Client: My nanobody covers a stretch of strand and the neighbouring helical surface on a DUF4937 domain-containing protein from Lentzea.

The target is: MLIKWVRCEVTDPAAFDRGQRGWGALAGLPGFLGQRGGWGEQGIAHVVAFWRSADDHAAFLAGPHDALAAAQRGTYGEIEVRLFEGDPALVASDLRCVTGEVVALEPSWTVPPAV

The starting binder is: QVQLVESGGGLVQAGGSLRLSCAVSGRIFGLLVMGWFRQAPGKEREFVATIILFMKKTLYADSVKGRFTISRDTAKNMVFLQMNSLKIEDTALYYCAVSVTYSSRSVYRPSLYNYWGQGTQVTVSS

This is the structural model for those sequences.
């Protein structure tokens, strides 16, 4: 299974939060296994997404990703994205094992897995 | 085991063209970045071009902008470098590289890239 970590150095927290609330469309996508996120230290935002396979994630990138991501462009300066293989069930709610810091979760950024 | 195999290098006269190909094979659980670097004798490996897959964005070194075009075949996990208007200064060993990591600060740096090919030689003669 695929874990995707997005780390943003946010320059406009209110606009970033507004855009991040719009990712609910993920819930219906093939292979989507959930997403959580929130704030780290010093204006850092973390988003961790879970996918069944690299192929399902690649289909998302080729399809609806750009429309969803457009709402947040310009709200952050630097961005890092990392993919790694892992079991979503082993990722604690504070996301520390992925991000390296405790994430203050934003419930409105949570997207549950598809049924 | 991930393998990257470059092809399409060779000898070409200045002003000519070459098309490099890179095939990515083996067990890879996802990619974010696919690109090309080059190394001339006695120099450090330098950035040439990259595709950032999740942004559908291409980046080029200033020295090749307008002459080189990077592209990919998603279905076959292949990346290409079309090199036009070649100059003697383009002579180098060309490496394909891919990464499961993207960083806006370091996409130009070899250290970002997880997997590398063996290289294909491009020699531009006068």
């Amino acid at each position: 299974m695929l874990i995707k970590w997005v780390r943003c150095e946010v320059t406009d927290p209110a606009a970033f939060d507004r855009g991040q609330r719009g990712w609910g469309a993920l819930a219906g996508l093939p292979g989507f296994l959930g997403q959580r996120g929130g704030w780290g230290e010093q204006g850092i935002a973390h988003v961790v997404a879970f996918w069944r396979s690299a192929d399902d994630h690649a289909a998302f990138l080729a399809g609806p990703h750009d429309a969803l991501a457009a709402a947040q462009r310009g709200t952050y300066g630097e961005i890092e994205v990392r993919l790694f293989e892992g079991d979503p069930a082993l990722v604690a709610s504070d996301l520390r094992c992925v991000t390296g810091e405790v994430v203050a979760l934003e419930p409105s950024w949570t997207v549950p897995p598809a049924v | 085991q991930v393998q990257l195999v470059e092809s399409g290098g060779g000898l070409v006269q200045a002003g000519g063209s070459l098309r490099l190909s890179c095939a990515v094979s083996g067990r890879i659980f996802g990619l974010l970045v696919m690109g090309w670097f080059r190394q001339a004798p006695g120099k450090e490996r330098e950035f040439v071009a990259t595709i950032i897959l999740f942004m559908k964005k291409t980046l080029y070194a200033d020295s090749v902008k307008g002459r080189f075009t990077i592209s990919r075949d998603t279905a076959k996990n292949m990346v290409f470098l079309q090199m036009n208007s070649l100059k003697i200064e383009d002579t180098a060993l060309y490496y394909c590289a891919v990464s499961v990591t993207y960083s806006s600060r370091s996409v130009y740096r070899p250290s970002l890239y997880n997997y590398w090919g063996q290289g294909t030689q491009v020699t531009v003669s006068s």

Consultant: Every structure and every shift in binding here is a prediction, not a measurement. Numbering runs sequentially along each chain, with no antibody scheme.

Client: Binder K56 and R105 form salt bridges with target D66 and E9, respectively. Is binding worse or better with K56I+R105F?

Consultant: Far worse, by prediction. F105 keeps the arginine's packing against target E78, but both bridges vanish, probably a poor trade on this acidic surface.

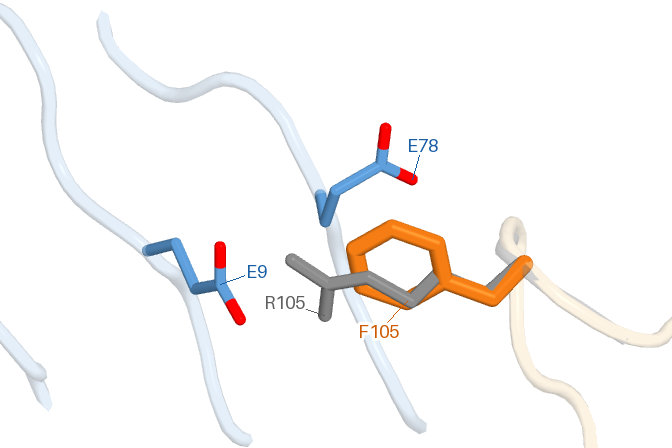
R105F beside target E9 and E78, with the old side chain gray, the new orange and target residues blue. These views use one predicted model apiece and draw its polar contacts as dashes; only those that persist from model to model count as bonds in the text.

Client: Binder F29 rests on target L2, L83, F84 and E85, while V100 and Y102 pair backbones with target L83 and V81. Where does F29S+V100T+Y102M stand relative to the running best?

Consultant: Behind it in predicted binding. The backbone hydrogen bonds survive, but S29 turns to target A54 and D55. Leaving the hydrophobic patch may be the cost.

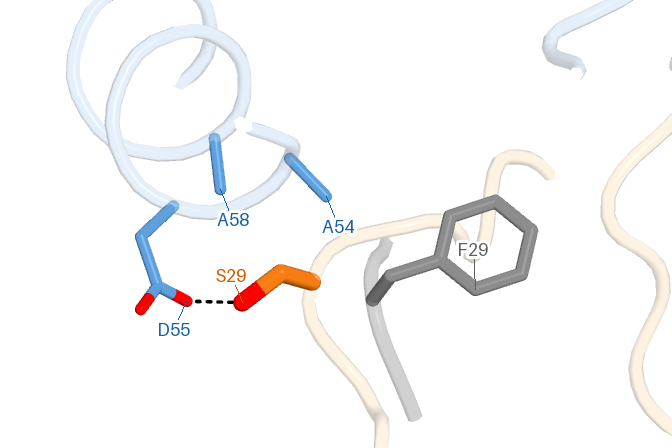
F29S near target A54, D55 and A58, with the old binder laid onto the new pose.

Client: Binder G30 grazes target A54 and L83, and F54 lies against target L61, H65 and V81. Does G30N+F54Y+K56Y+Y102I compromise recognition?

Consultant: Yes, predicted recognition falls sharply. N30 and Y54 gain hydrogen bonds to target H57 and K4, but the pose shifts. Losing the D66 bridge and most of binder F29's packing likely outweighs them.

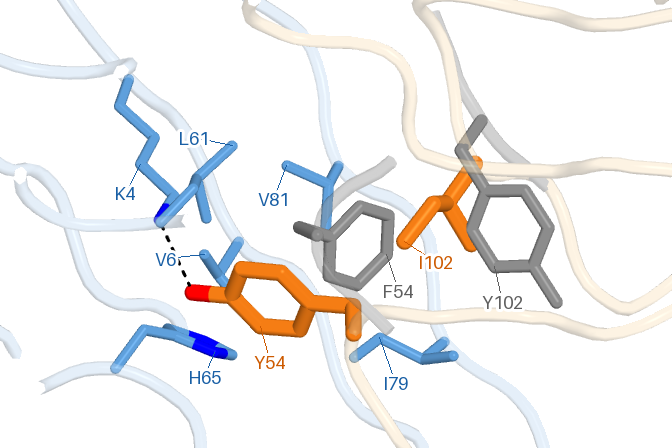
F54Y+Y102I among target K4, L61, H65, I79 and V81.

Client: Unlike F54, binder V33 and M55 have no stable contacts. Is binding worse or better with V33T+F54M+M55E?

Consultant: Better, as modelled, making this the running best. M54 meets target K4, L61 and V81, and E55 brushes I79. Binder K56 and R105 add hydrogen bonds to target L61 and E78, and Y102 reaches I79. The overall fit may be closer, though no single change can be credited.

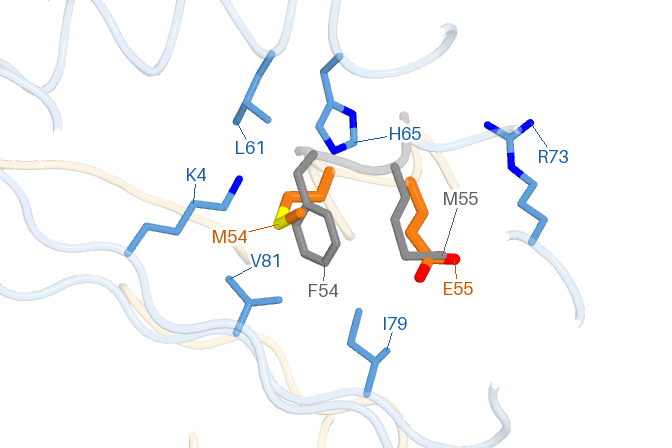
F54M+M55E near target K4, L61, I79 and V81.

Client: Binder L32 sits against target V81 and L83. Where does L32I+K56F+Y102G+R105K stand, given that it also alters both bridging residues and the strand-pairing tyrosine?

Consultant: Far behind in predicted binding, with no reliable pose. Phenylalanine cannot form a salt bridge and glycine may loosen CDR3, but that explanation is conjecture.

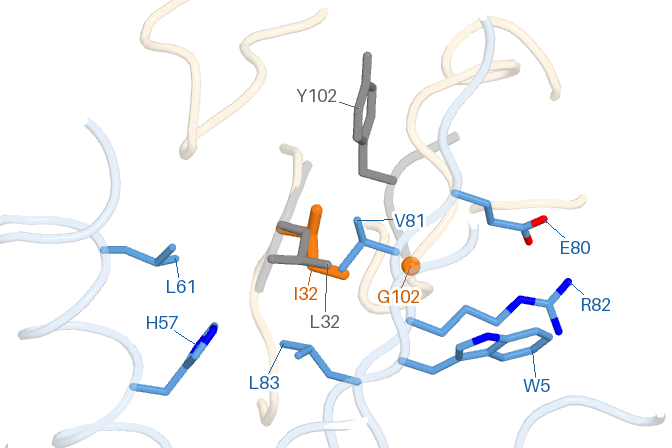
L32I+Y102G laid onto the earlier design's pose, near target V81, R82 and L83.

Client: Binder T101 leans on target R82, between L32's partners. Does L32P+T101L compromise recognition?

Consultant: Yes, severely in the prediction, and the binder's placement is uncertain. Proline might distort CDR1 here.

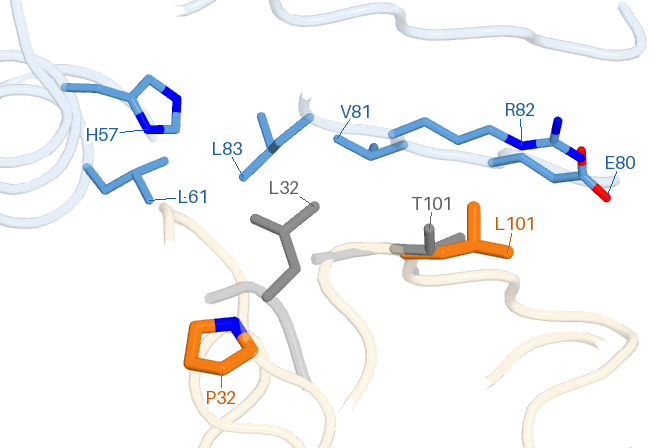
L32P+T101L near target V81, R82 and L83.

Client: Binder F29, L32 and Y102 line the target strand between I79 and E85. Is binding worse or better with F29G+L32V+Y102F?

Consultant: It is computed to be much worse. F102 keeps the backbone bond, but G29 leaves its patch, V32 loses target V81, and T101 loses R82. The smaller CDR1 side chains probably cover the strand poorly.

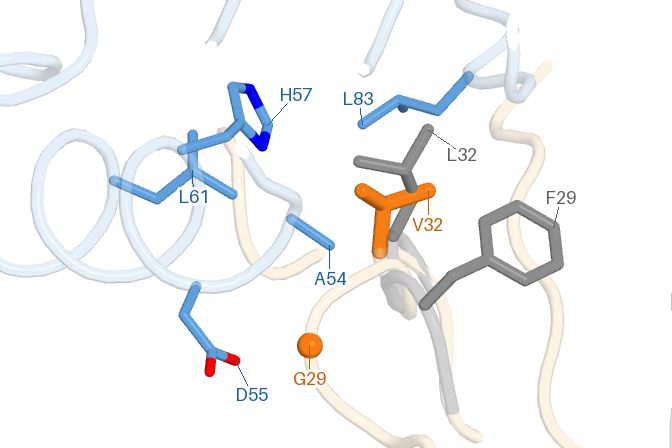
F29G+L32V near target A54, D55 and L83, with the old binder laid onto the new pose.

Client: Binder L53 has no regular partner, M54 touches target K4, L61 and V81, and F29 and V100 share target L83. Where does F29P+L53V+M54F+V100S stand?

Consultant: Ahead in predicted binding, so it becomes the running best. P29 covers target L83 and F84, V53 skims L61, and F54 spans L61, H65, I79 and V81. S100 keeps its backbone pairing and adds a hydrogen bond to target L83's backbone, so its hydroxyl plausibly contributes.

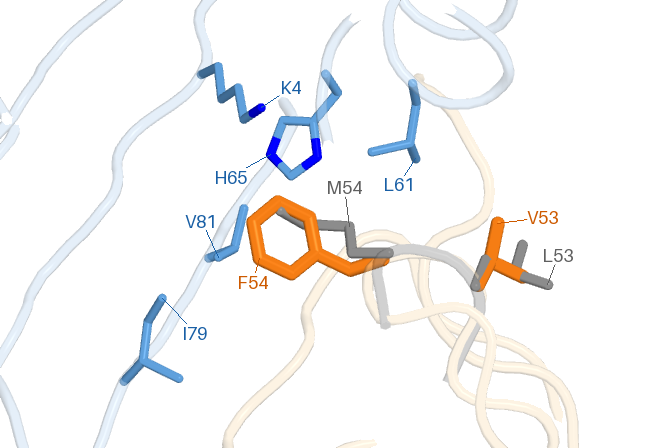
M54F+L53V near target L61, H65, I79 and V81.

Client: Binder L32 and T101 together cover target V81 through L83. Does L32I+T101I compromise recognition?

Consultant: Yes, modelled recognition declines. The isoleucines keep those partners, but binder P29 loses target L83 and F84. Their shapes may nudge CDR1 aside.

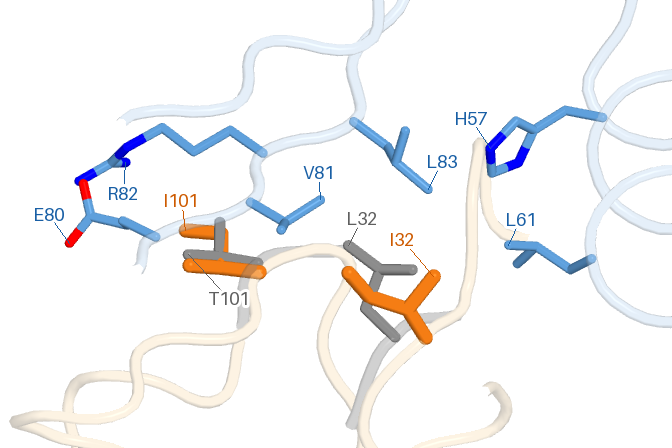
L32I+T101I near target V81, R82 and L83.

Client: Binder R27 forms a salt bridge with target E85, and I28 grazes A54. Is binding worse or better with R27Y+I28Y?

Consultant: Neither; predicted binding is about the same, and the running best stays. Y28 remains peripheral, while Y27 packs against and hydrogen-bonds to target E85, perhaps compensating for the bridge.

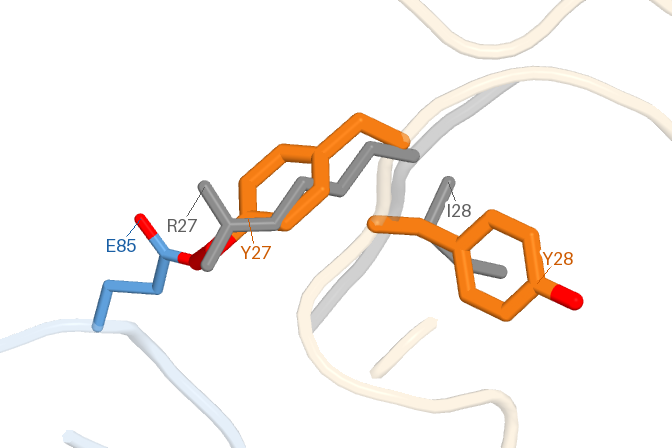
R27Y+I28Y beside target E85.

Client: Binder G30 makes only glancing contact, F54 spans target helix and strand, and T101 meets target R82. Where does G30V+F54S+T101F stand?

Consultant: Far behind, by prediction. V30 and F101 gain packing on target L83 and E80, but S54 merely brushes H65. Binder P29's packing and S100's extra bond also go. Removing the ring from the hydrophobic surface is a likely cause.

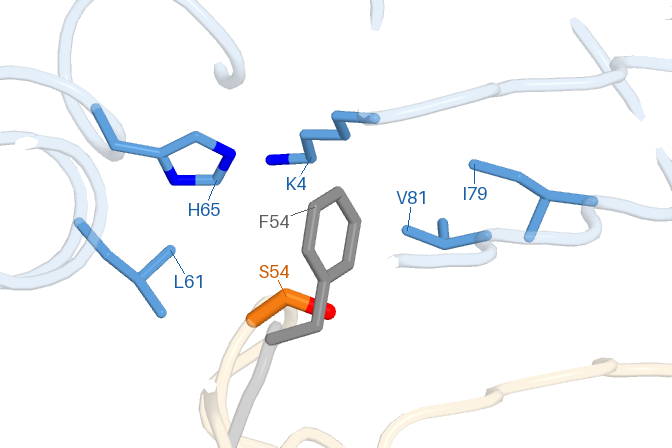
F54S near target L61, H65, I79 and V81.

Client: Binder K56 engages target D66 and the L61 backbone, while S100 holds target L83. Does K56Y+S100V compromise recognition?

Consultant: Yes, it is expected to weaken. Y56 hardly reaches target A62 and D66, V100 retains only backbone pairing, and binder P29 and F54 lose some packing. Binder E55 gains a backbone bond to target D66 but brings like charges together. The missing amine and hydroxyl may both matter.

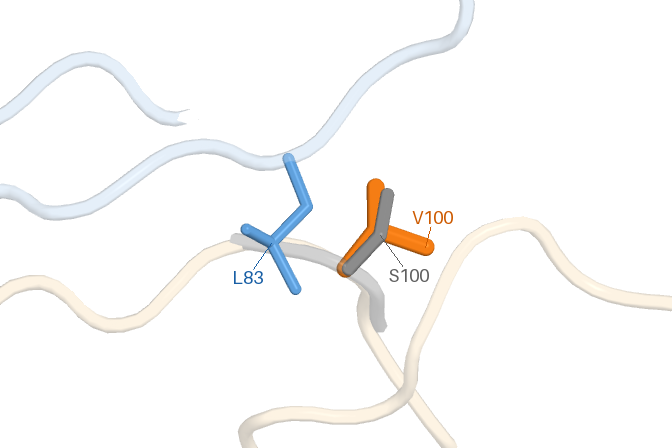
S100V beside target L83.

Client: Binder S104 hydrogen-bonds to target E78 and I79, R27 pairs with E85, and L32 and F54 share V81. Is binding worse or better with R27Y+L32K+F54S+S104Q?

Consultant: Far worse in the prediction, and this trial yields no trustworthy pose. Lysine and serine presumably suit the hydrophobic surface poorly.

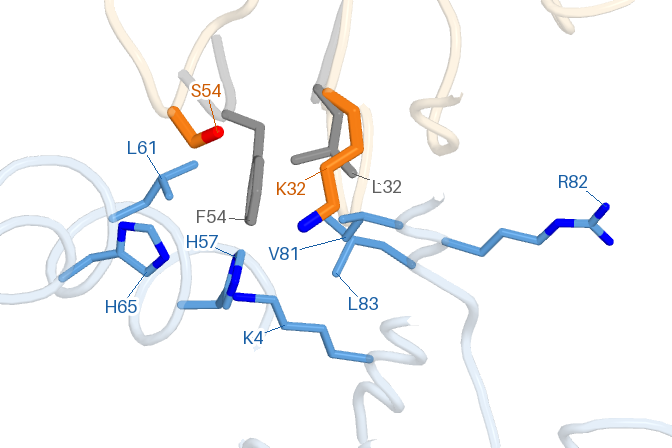
F54S+L32K laid onto the earlier design's pose, near target L61, V81 and L83.

Client: Binder Y108 and N114, in CDR3, make no lasting target contact. Where does Y108R+N114Q stand?

Consultant: Ahead in computed binding, and both are carried forward. Neither new residue steadily touches the target, so contacts do not explain the gain.

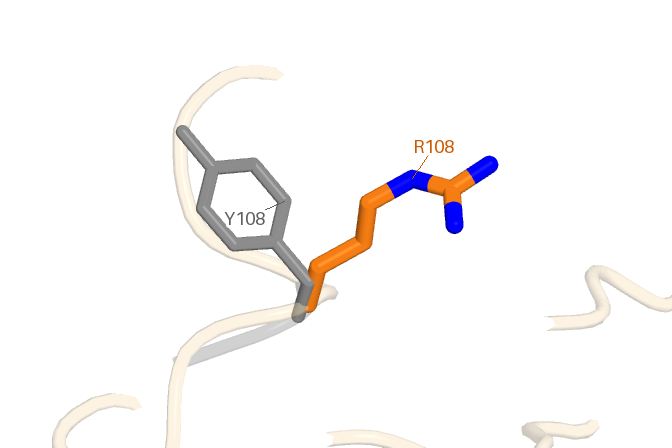
Y108R, with no target residue close enough to draw.

Client: Binder P29 covers target L83 and F84, K56 bridges to D66, T101 now only skims V81 and R82, and S104 holds E78 and I79. Does P29F+K56R+T101S+S104T compromise recognition?

Consultant: Yes, predicted recognition drops. R56, S101 and T104 preserve the earlier contacts. However, F29 trades target L83 for L2 and E85, and binder R105 loses its backbone bond to E78; either could contribute.

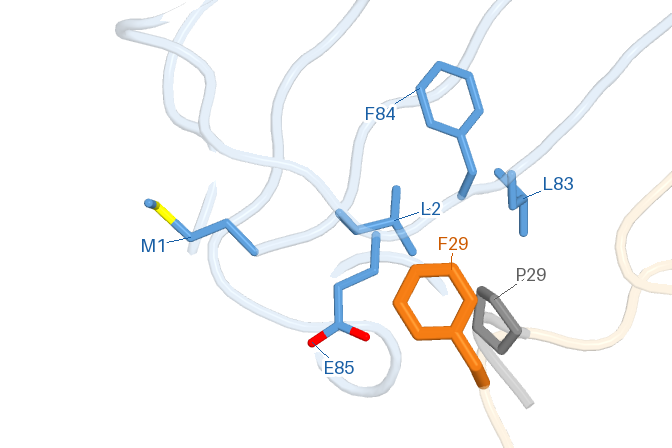
P29F near target L2, L83, F84 and E85.

Client: Binder E55 brushes target I79, while T33 and Q114 lack stable partners. With P29 again starting on target L83 and F84, is binding worse or better with P29F+T33P+E55M+Q114N?

Consultant: Much worse, as modelled. F29 only grazes target L2 and E85, binder L32 loses V81, and F54 loses H65 and I79. P33 makes no steady contact but may bend the backbone beside L32.

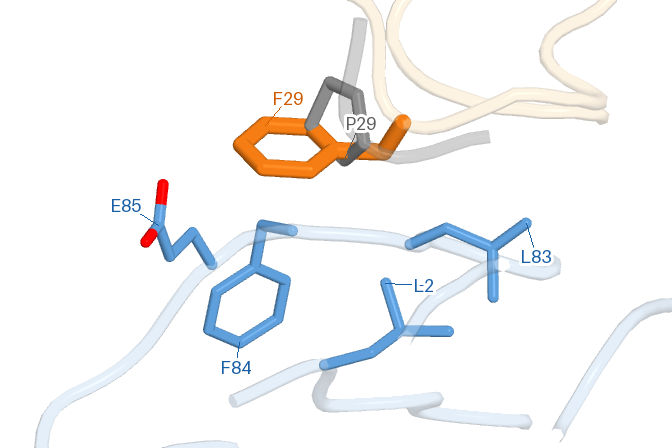
P29F with target L2, L83, F84 and E85.

Client: Which design is best overall?

Consultant: The one carrying F29P+V33T+L53V+M55E+V100S+Y108R+N114Q. It is predicted to bind far better than the start, with a confidently modelled interface.

Its sequence is: QVQLVESGGGLVQAGGSLRLSCAVSGRIPGLLTMGWFRQAPGKEREFVATIIVFEKKTLYADSVKGRFTISRDTAKNMVFLQMNSLKIEDTALYYCAVSSTYSSRSVRRPSLYQYWGQGTQVTVSS

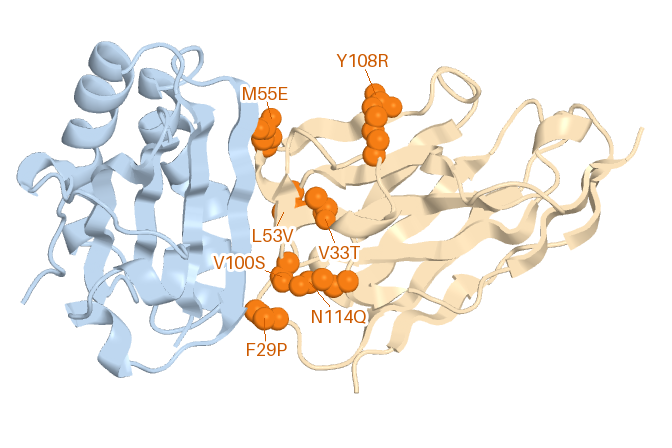
The whole final complex, target pale blue and binder pale orange, with side chains that differ from the start as orange spheres.

Client: What does this target want from a binder?

Consultant: The predictions favor CDR3 pairing with the target strand: binder S100, Y102 and S104 bond to the backbones of L83, V81 and I79, with serine at 100 adding a further bond. They favor hydrophobic cover alongside, from binder P29 on target L83 and F84, L32 on V81 and L83, and F54 across L61, H65, I79 and V81. Positive binder K56 and R105 complement target D66 and E9, while position 27 appears to tolerate tyrosine.

They disfavor serine at binder position 54, replacing L32, and removing the charges at 56 and 105, and new contacts often fail to make up for disturbed ones. Because every trial combines changes, each of these preferences remains an inference.